Q: What is the target, and where does the binder sit?

A: It is a transcriptional regulator from Snodgrassella, or possibly one domain of it. The binder, a nanobody, sits on a partly hydrophobic patch of helices and neighbouring loops. All structures and binding effects here are computed, not measured.

Q: Here are the sequences, each numbered sequentially rather than by an antibody scheme.

Target: MNIYIQKAIKKVGSQAKLARKLKISKGAVSSWLRGINNVPPKKALEIEKLTNISAISIVFPDRENKNDNPSKPDFE

Starting nanobody: QVQLQESGGGLVQPGGSLRLSCIASGRASSIEVVGWFRQVPGKERTFVSGIISDTGSAYYVNSVKGRFTISRDRAKNTVYLQMNSLKPEDTAVYYCAAQGADSSYRYWGQGTQVTVSS

Folding the sequences together gives this model.
């Protein structure tokens, strides 16, 4: 879960309100919240303007997803 | 697409310094954000620091604030992480990651080992 999207939703009032302010679908906001899709950097900057939540925290929310490369180093 | 290569890792004593480099190639001009992550074996990869190209805004997790500095050299398509006052807790594999206009993908480097040990 992207906790910074959760905070943004709480500040704006709802997923639907955030989606309207960003001119995107509620589904797109839900996918960001659940960590299914990455938040585009331009949208993260728009959210920062609306909420004062750091755009770089929104793009990189401290959660780890398995990346497209190997999921762990092969040194053991 | 984009390829990322980390370098600058190594073995250092507590209190020491290292500078990591993340060199981007391919469609590197499309990169809008770069971040550094680190991973200890058996744990999830965690965010360390990041920089947004449009604003130059930098962010650090609290555990590295005042010790680490992220910077970018646009001419070389390179992002640096200057790591000062290193602690054993900083021991990890460090990865750079980049995200561009196509947010469907996040590009990752192969990682560089940083070991802080007395």
């Amino acid at each position: 879960m992207n906790i910074y999207i959760q905070k943004a939703i709480k500040k704006v009032g709802s997923q639907a309100k955030l989606a309207r302010k960003l001119k995107i679908s509620k589904g797109a906001v839900s996918s960001w919240l659940r960590g299914i899709n990455n938040v585009p950097p331009k949208k993260a900057l728009e959210i920062e303007k609306l909420t004062n939540i750091s755009a770089i925290s929104i793009v990189f929310p401290d959660r780890e997803n398995k990346n497209d490369n190997p999921s762990k180093p092969d040194f053991e | 697409q984009v390829q990322l290569q980390e370098s600058g890792g190594g073995l250092v004593q507590p209190g020491g310094s290292l500078r990591l480099s993340c060199i981007a190639s391919g469609r590197a001009s499309s990169i809008e954000v770069v971040g550094w992550f680190r991973q200890v074996p058996g744990k999830e990869r965690t965010f360390v620091s990041g920089i947004i190209s449009d604003t130059g805004s930098a962010y650090y997790v609290n555990s590295v604030k005042g010790r680490f500095t992220i910077s970018r050299d646009r001419a070389k398509n390179t992002v640096y992480l200057q790591m000062n006052s290193l602690k054993p807790e900083d021991t990890a594999v460090y990865y750079c990651a980049a995200q561009g206009a196509d947010s469907s993908y996040r590009y990752w480097g192969q990682g560089t080992q940083v070991t802080v040990s007395s």

How do they meet?

A: Binder V33, F37, F47, I52 and Y59 cover a patch formed by target L45, I56 and F60, while binder E32 rests against target P41. From CDR3, Q99, S103 and R106 hydrogen-bond to target V39, N38 and V59, respectively. Each design is compared with the parent, the best design so far.

Q: What does E32->D/Y105->F do?

A: It is predicted to impair binding. Aspartate shortens the CDR1 side chain that meets target P41, and phenylalanine removes the hydroxyl from a CDR3 residue that only grazes target N38. The design cannot be placed reliably, and neither mutation can be singled out. The starting design remains the parent.

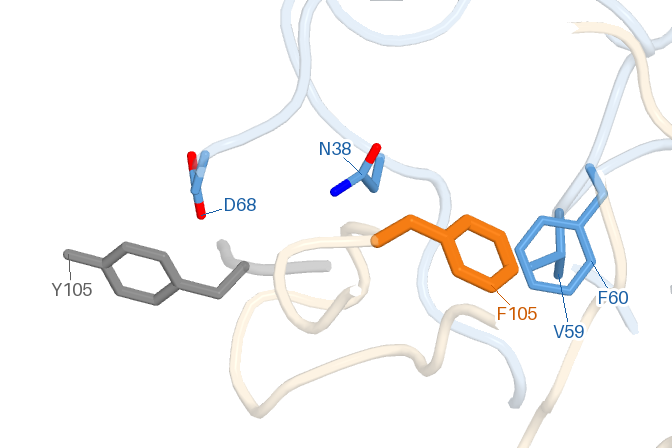
Y105->F near target N38, V59 and F60, with the old side chain gray, the new one orange and target residues blue. In every panel, a dashed line is a polar contact in that particular model; the discussion ignores those that don't recur across predictions.

Q: And I52->L/A101->L?

A: This pair is predicted to improve binding. In CDR2, I52 touches target L45 and I56, whereas L52 keeps only I56. In CDR3, A101 has no lasting contact, but L101 lies against target K42 and forms a backbone-to-backbone hydrogen bond with it. Leucine plausibly suits the hydrocarbon stem of that lysine.

The pose shifts, binder S104 takes over the backbone hydrogen bond to target N38 from S103, and binder V61 reaches target E64. This comparison alone cannot divide the credit. Both mutations carry forward into the new parent.

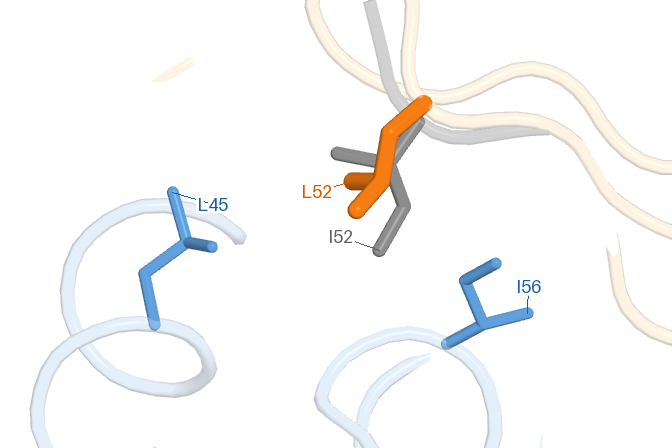
I52->L beside target L45 and I56.

Q: What about E32->W/Q99->I?

A: The combination is predicted to impair binding severely. Both parent residues touch target P41, and Q99 also hydrogen-bonds to the backbone of target V39. Isoleucine has no polar side-chain group, and tryptophan adds considerable bulk. Either could be responsible, and no dependable pose emerges to distinguish them.

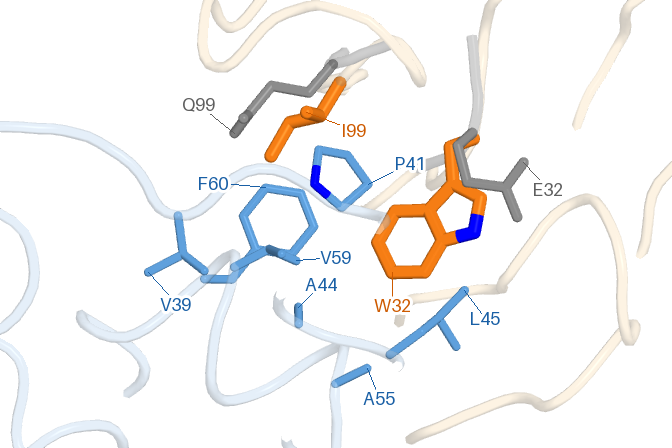
E32->W/Q99->I with target residues including V39, P41, L45 and F60.

Q: How does R106->Y fare?

A: It is predicted to impair binding sharply. In the parent, this CDR3 arginine hydrogen-bonds to target N38 and the backbone of V59, and lies against F60. The variant has no trustworthy pose. A rigid tyrosine probably cannot reproduce the reach and hydrogen bonding of arginine.

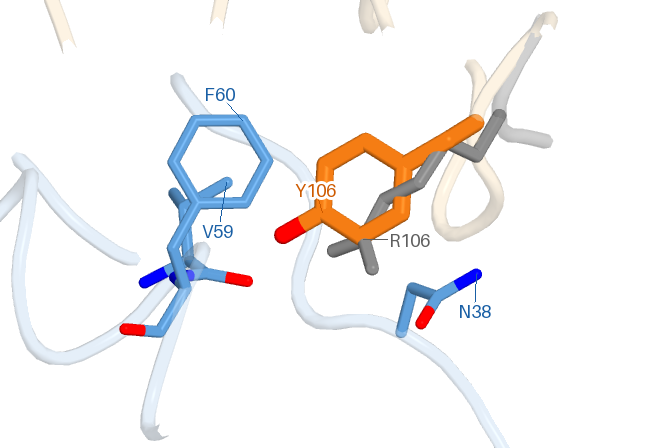
R106->Y near target N38, V59 and F60.

Q: What happens with G50->T?

A: The mutation is predicted to impair binding. G50, in CDR2, only brushes target I56, while threonine makes real contact with I56 and F60. However, the pose moves: binder F47 loses its contact and backbone hydrogen bond with target D62, and binder V61 leaves target E64. Filling this space may cost more in overall fit than it gains locally.

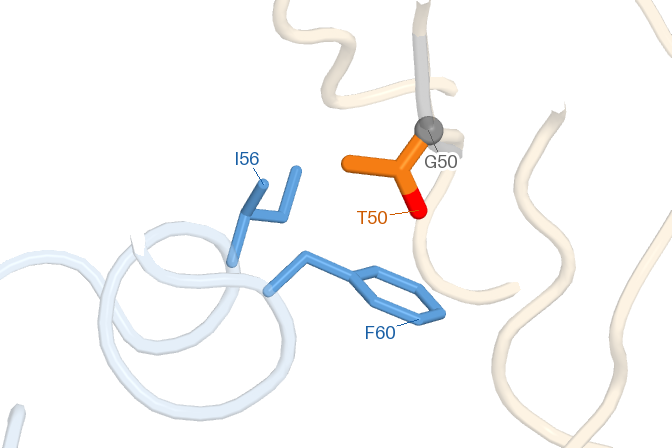
G50->T beside target I56 and F60.

Q: And L52->M?

A: This is predicted to impair binding. The longer methionine adds target L45 and A55 to leucine's contact with I56, but the binder shifts. Its Q99 leaves target P41, and the backbone hydrogen bonds from binder L101 to target K42 and binder F47 to target D62 disappear. The extra reach seems to come at the expense of the contacts around it.

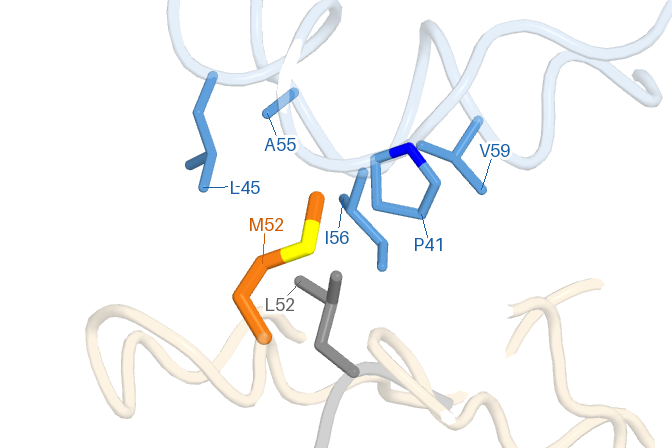
L52->M with target residues including L45, A55 and I56.

Q: What does L101->A do?

A: Restoring alanine is predicted to impair binding greatly. The side-chain contact and backbone hydrogen bond with target K42 both vanish. Binder S103 replaces S104 in bonding to target N38, binder Q99 leaves target P41, and binder F47 loses its bond to target D62.

Because L52 is still present, this isolates the value of L101. Alanine has the same backbone groups, so the leucine side chain probably holds the loop where its backbone can bond.

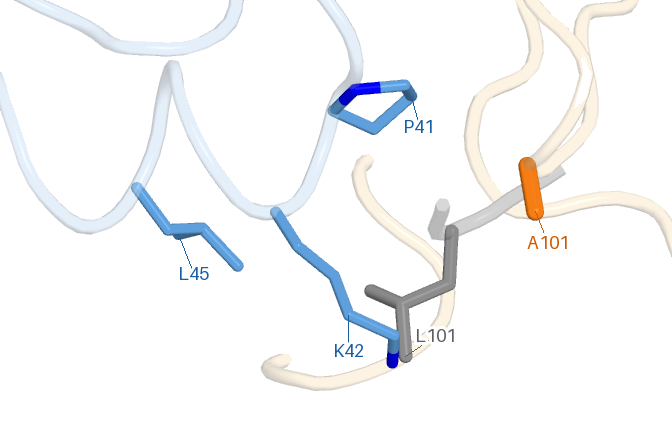
L101->A near target P41, K42 and L45.

Q: How about Q99->I/L101->V?

A: Together they are predicted to impair binding heavily. I99 touches target P41, V59 and F60 but gives up the hydrogen bond to V39. The shorter V101 has no stable contact with the target.

In the altered pose, binder F47 moves from target F60 and D62 to I56, and binder Y59 gains contacts with target E48 and S54. These additions apparently do not make up for the losses, though the two mutations cannot be judged separately.

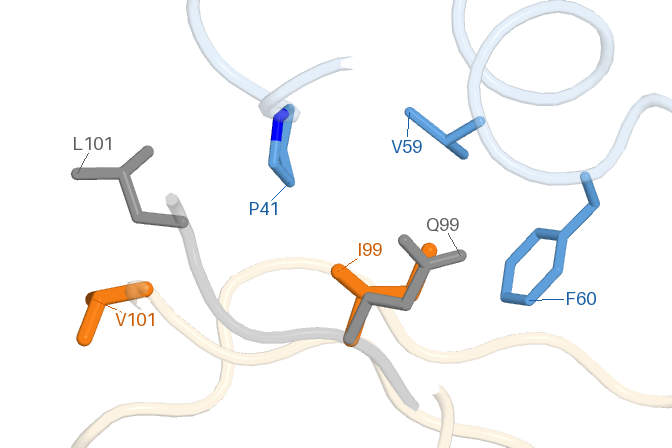
Q99->I/L101->V with target P41, V59 and F60.

Q: What is the result of R106->M?

A: It too is predicted to impair binding sharply. Methionine is long and flexible and could in principle cover target F60, but it cannot donate arginine's hydrogen bonds to target N38 and V59. The pose becomes uncertain. Taken with tyrosine, this suggests that the position needs arginine's charged, hydrogen-bonding tip as well as bulk.

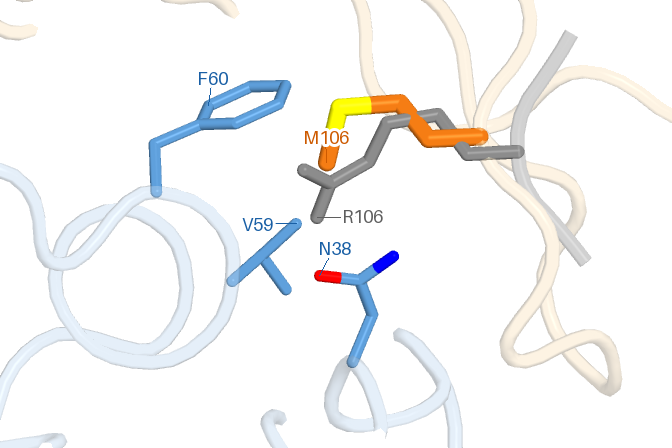
R106->M near target N38, V59 and F60.

Q: And Q99->S?

A: Serine is predicted to impair binding severely, and the complex has no reliable arrangement. It remains polar but is probably too short to bond to the backbone of target V39 while touching P41, as glutamine does. Both length and polarity appear to matter here.

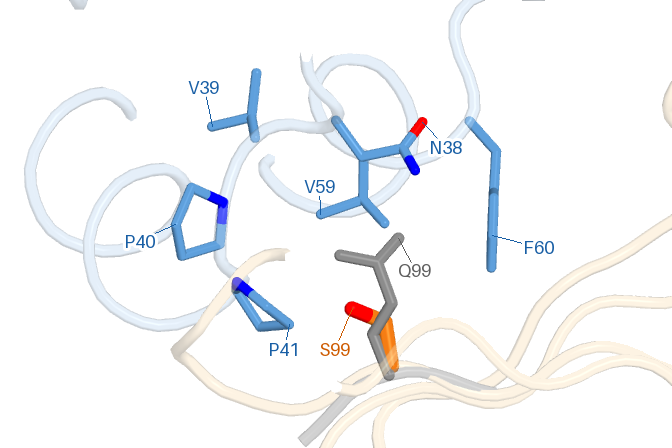
Q99->S with target residues including V39, P40 and P41.

Q: What about E32->D/G50->T?

A: The pair is predicted to impair binding. D32 no longer holds the contact with target P41. T50 again meets target I56 and F60, the pose again shifts, and binder F47 loses its backbone bond to target D62. G50->T is unfavorable by itself, so the aspartate's share is unclear.

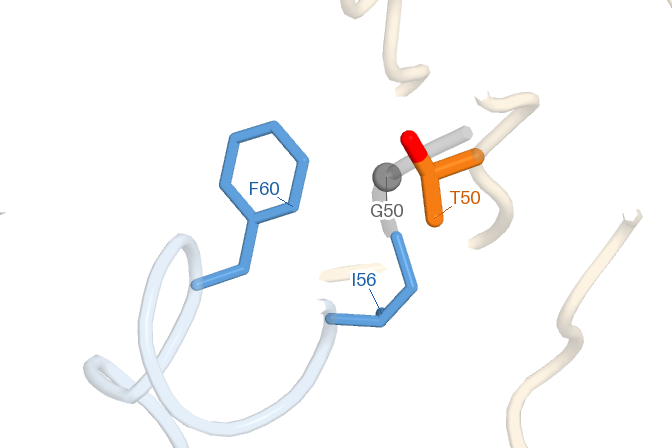
G50->T next to target I56 and F60.

Q: How does G35->P fare?

A: It is predicted to impair binding greatly. This CDR1 glycine makes only glancing contact with target F60, and the proline variant cannot be positioned with confidence. Proline restricts the backbone and removes its amide hydrogen, so it may distort the strand between binder V33 and F37.

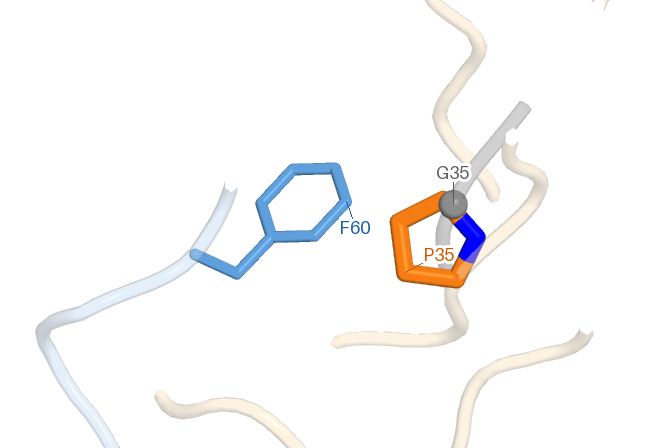
G35->P near target F60.

Q: And G50->M/L101->Y?

A: These mutations are predicted to impair binding markedly. Methionine puts a long side chain where glycine skims target I56, and tyrosine replaces the leucine that sits against target K42. No credible pose results. Crowding is possible at either position, so neither takes the blame alone.

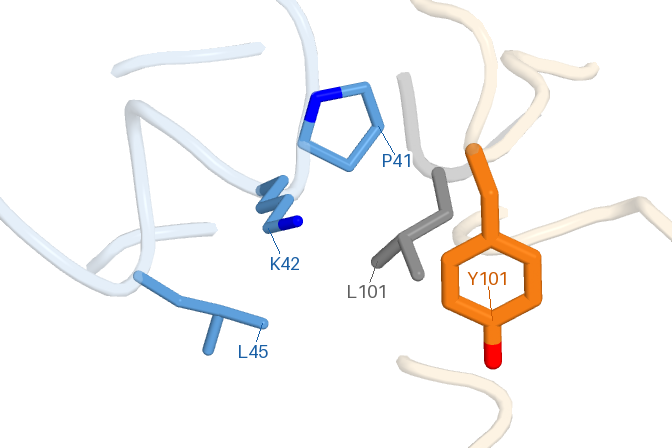
L101->Y near target P41, K42 and L45.

Q: What does D102->Y do?

A: It is predicted to improve binding substantially. D102, in CDR3, forms a salt bridge with target K42, and tyrosine instead rests against that lysine. An exposed salt bridge often contributes little because water competes for both charges, so covering the lysine with a ring may be worth more.

The framework contacts change too. Binder R38 gains a salt bridge with target E64, and binder T46 meets target R63 and E64. Meanwhile, binder V61 leaves E64 and binder F47 loses its contacts with target D62. Y102 carries forward into the new parent.

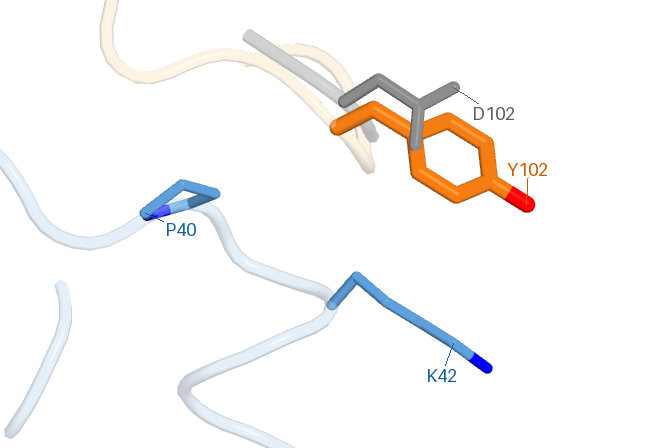
D102->Y beside target P40 and K42.

Q: What about V33->T/S103->E?

A: This design is predicted to impair binding strongly, although the mutated positions keep their contacts. T33 still touches target P41 and F60, and E103, like serine, only skirts P40 and P41. Elsewhere, binder S63 and S104 gain hydrogen bonds to target E64 and N38, while binder Y59, V61 and S104 lose close contact with target S54, R63 and N38, respectively.

The contacts do not explain so large an effect. A hydroxyl against the hydrophobic patch or the added negative charge could be responsible.

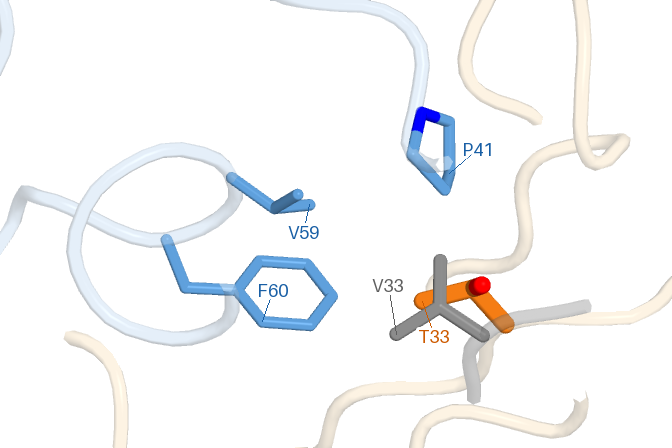
V33->T beside target P41, V59 and F60.

Q: And G100->A/Y105->Q?

A: The pair is predicted to leave binding essentially unchanged. Binder position 100 stays at the fringe of target P41, and neither residue at 105 holds a target contact. Binder V33, F37 and A97 gain contacts with target V59, D62 and F60, respectively, without a clear benefit. The parent is retained.

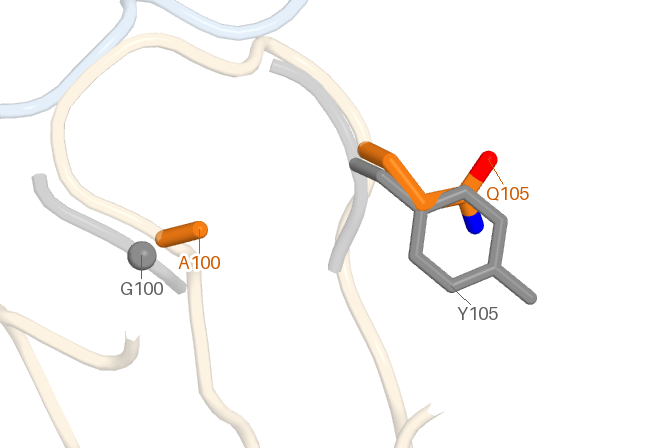
G100->A/Y105->Q, with no target residue close enough to be drawn.

Q: Which design is best overall?

A: The one carrying I52->L/A101->L/D102->Y, which is predicted to bind far better than the starting nanobody.

Its sequence: QVQLQESGGGLVQPGGSLRLSCIASGRASSIEVVGWFRQVPGKERTFVSGILSDTGSAYYVNSVKGRFTISRDRAKNTVYLQMNSLKPEDTAVYYCAAQGLYSSYRYWGQGTQVTVSS

Its modelled interface is confident and extends to the target's tail, where binder K65 forms a salt bridge with target D74 and binder Y60 meets target F75. The backbone bond between binder F47 and target D62 appears again in this model, so it seems to come and go.

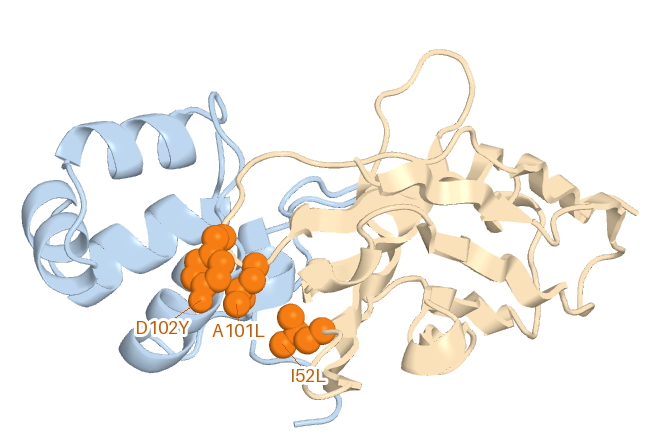
The final complex, with the target pale blue, the binder pale orange and side chains that differ from the start shown as orange spheres.

Q: What does this target want from a binder?

A: The predictions favor leucine at binder position 101 and tyrosine at 102, both against target K42. They also favor long hydrogen-bonding side chains in CDR3: Q99 for the backbone of target V39, and R106 for target N38 and the backbone of V59. Binder V33, F37, F47, L52 and Y59 supply hydrophobic cover for target I56 and F60, though leucine's advantage over isoleucine at 52 is not established. Binder positions 100 and 105 appear more tolerant.

The predictions favor keeping glycine at binder positions 35 and 50 and, less certainly, keeping E32, V33 and S103. They argue against shortening Q99 or L101, replacing R106 with an uncharged residue, or adding bulk at 50 or length at 52, where extra local contacts come with losses elsewhere.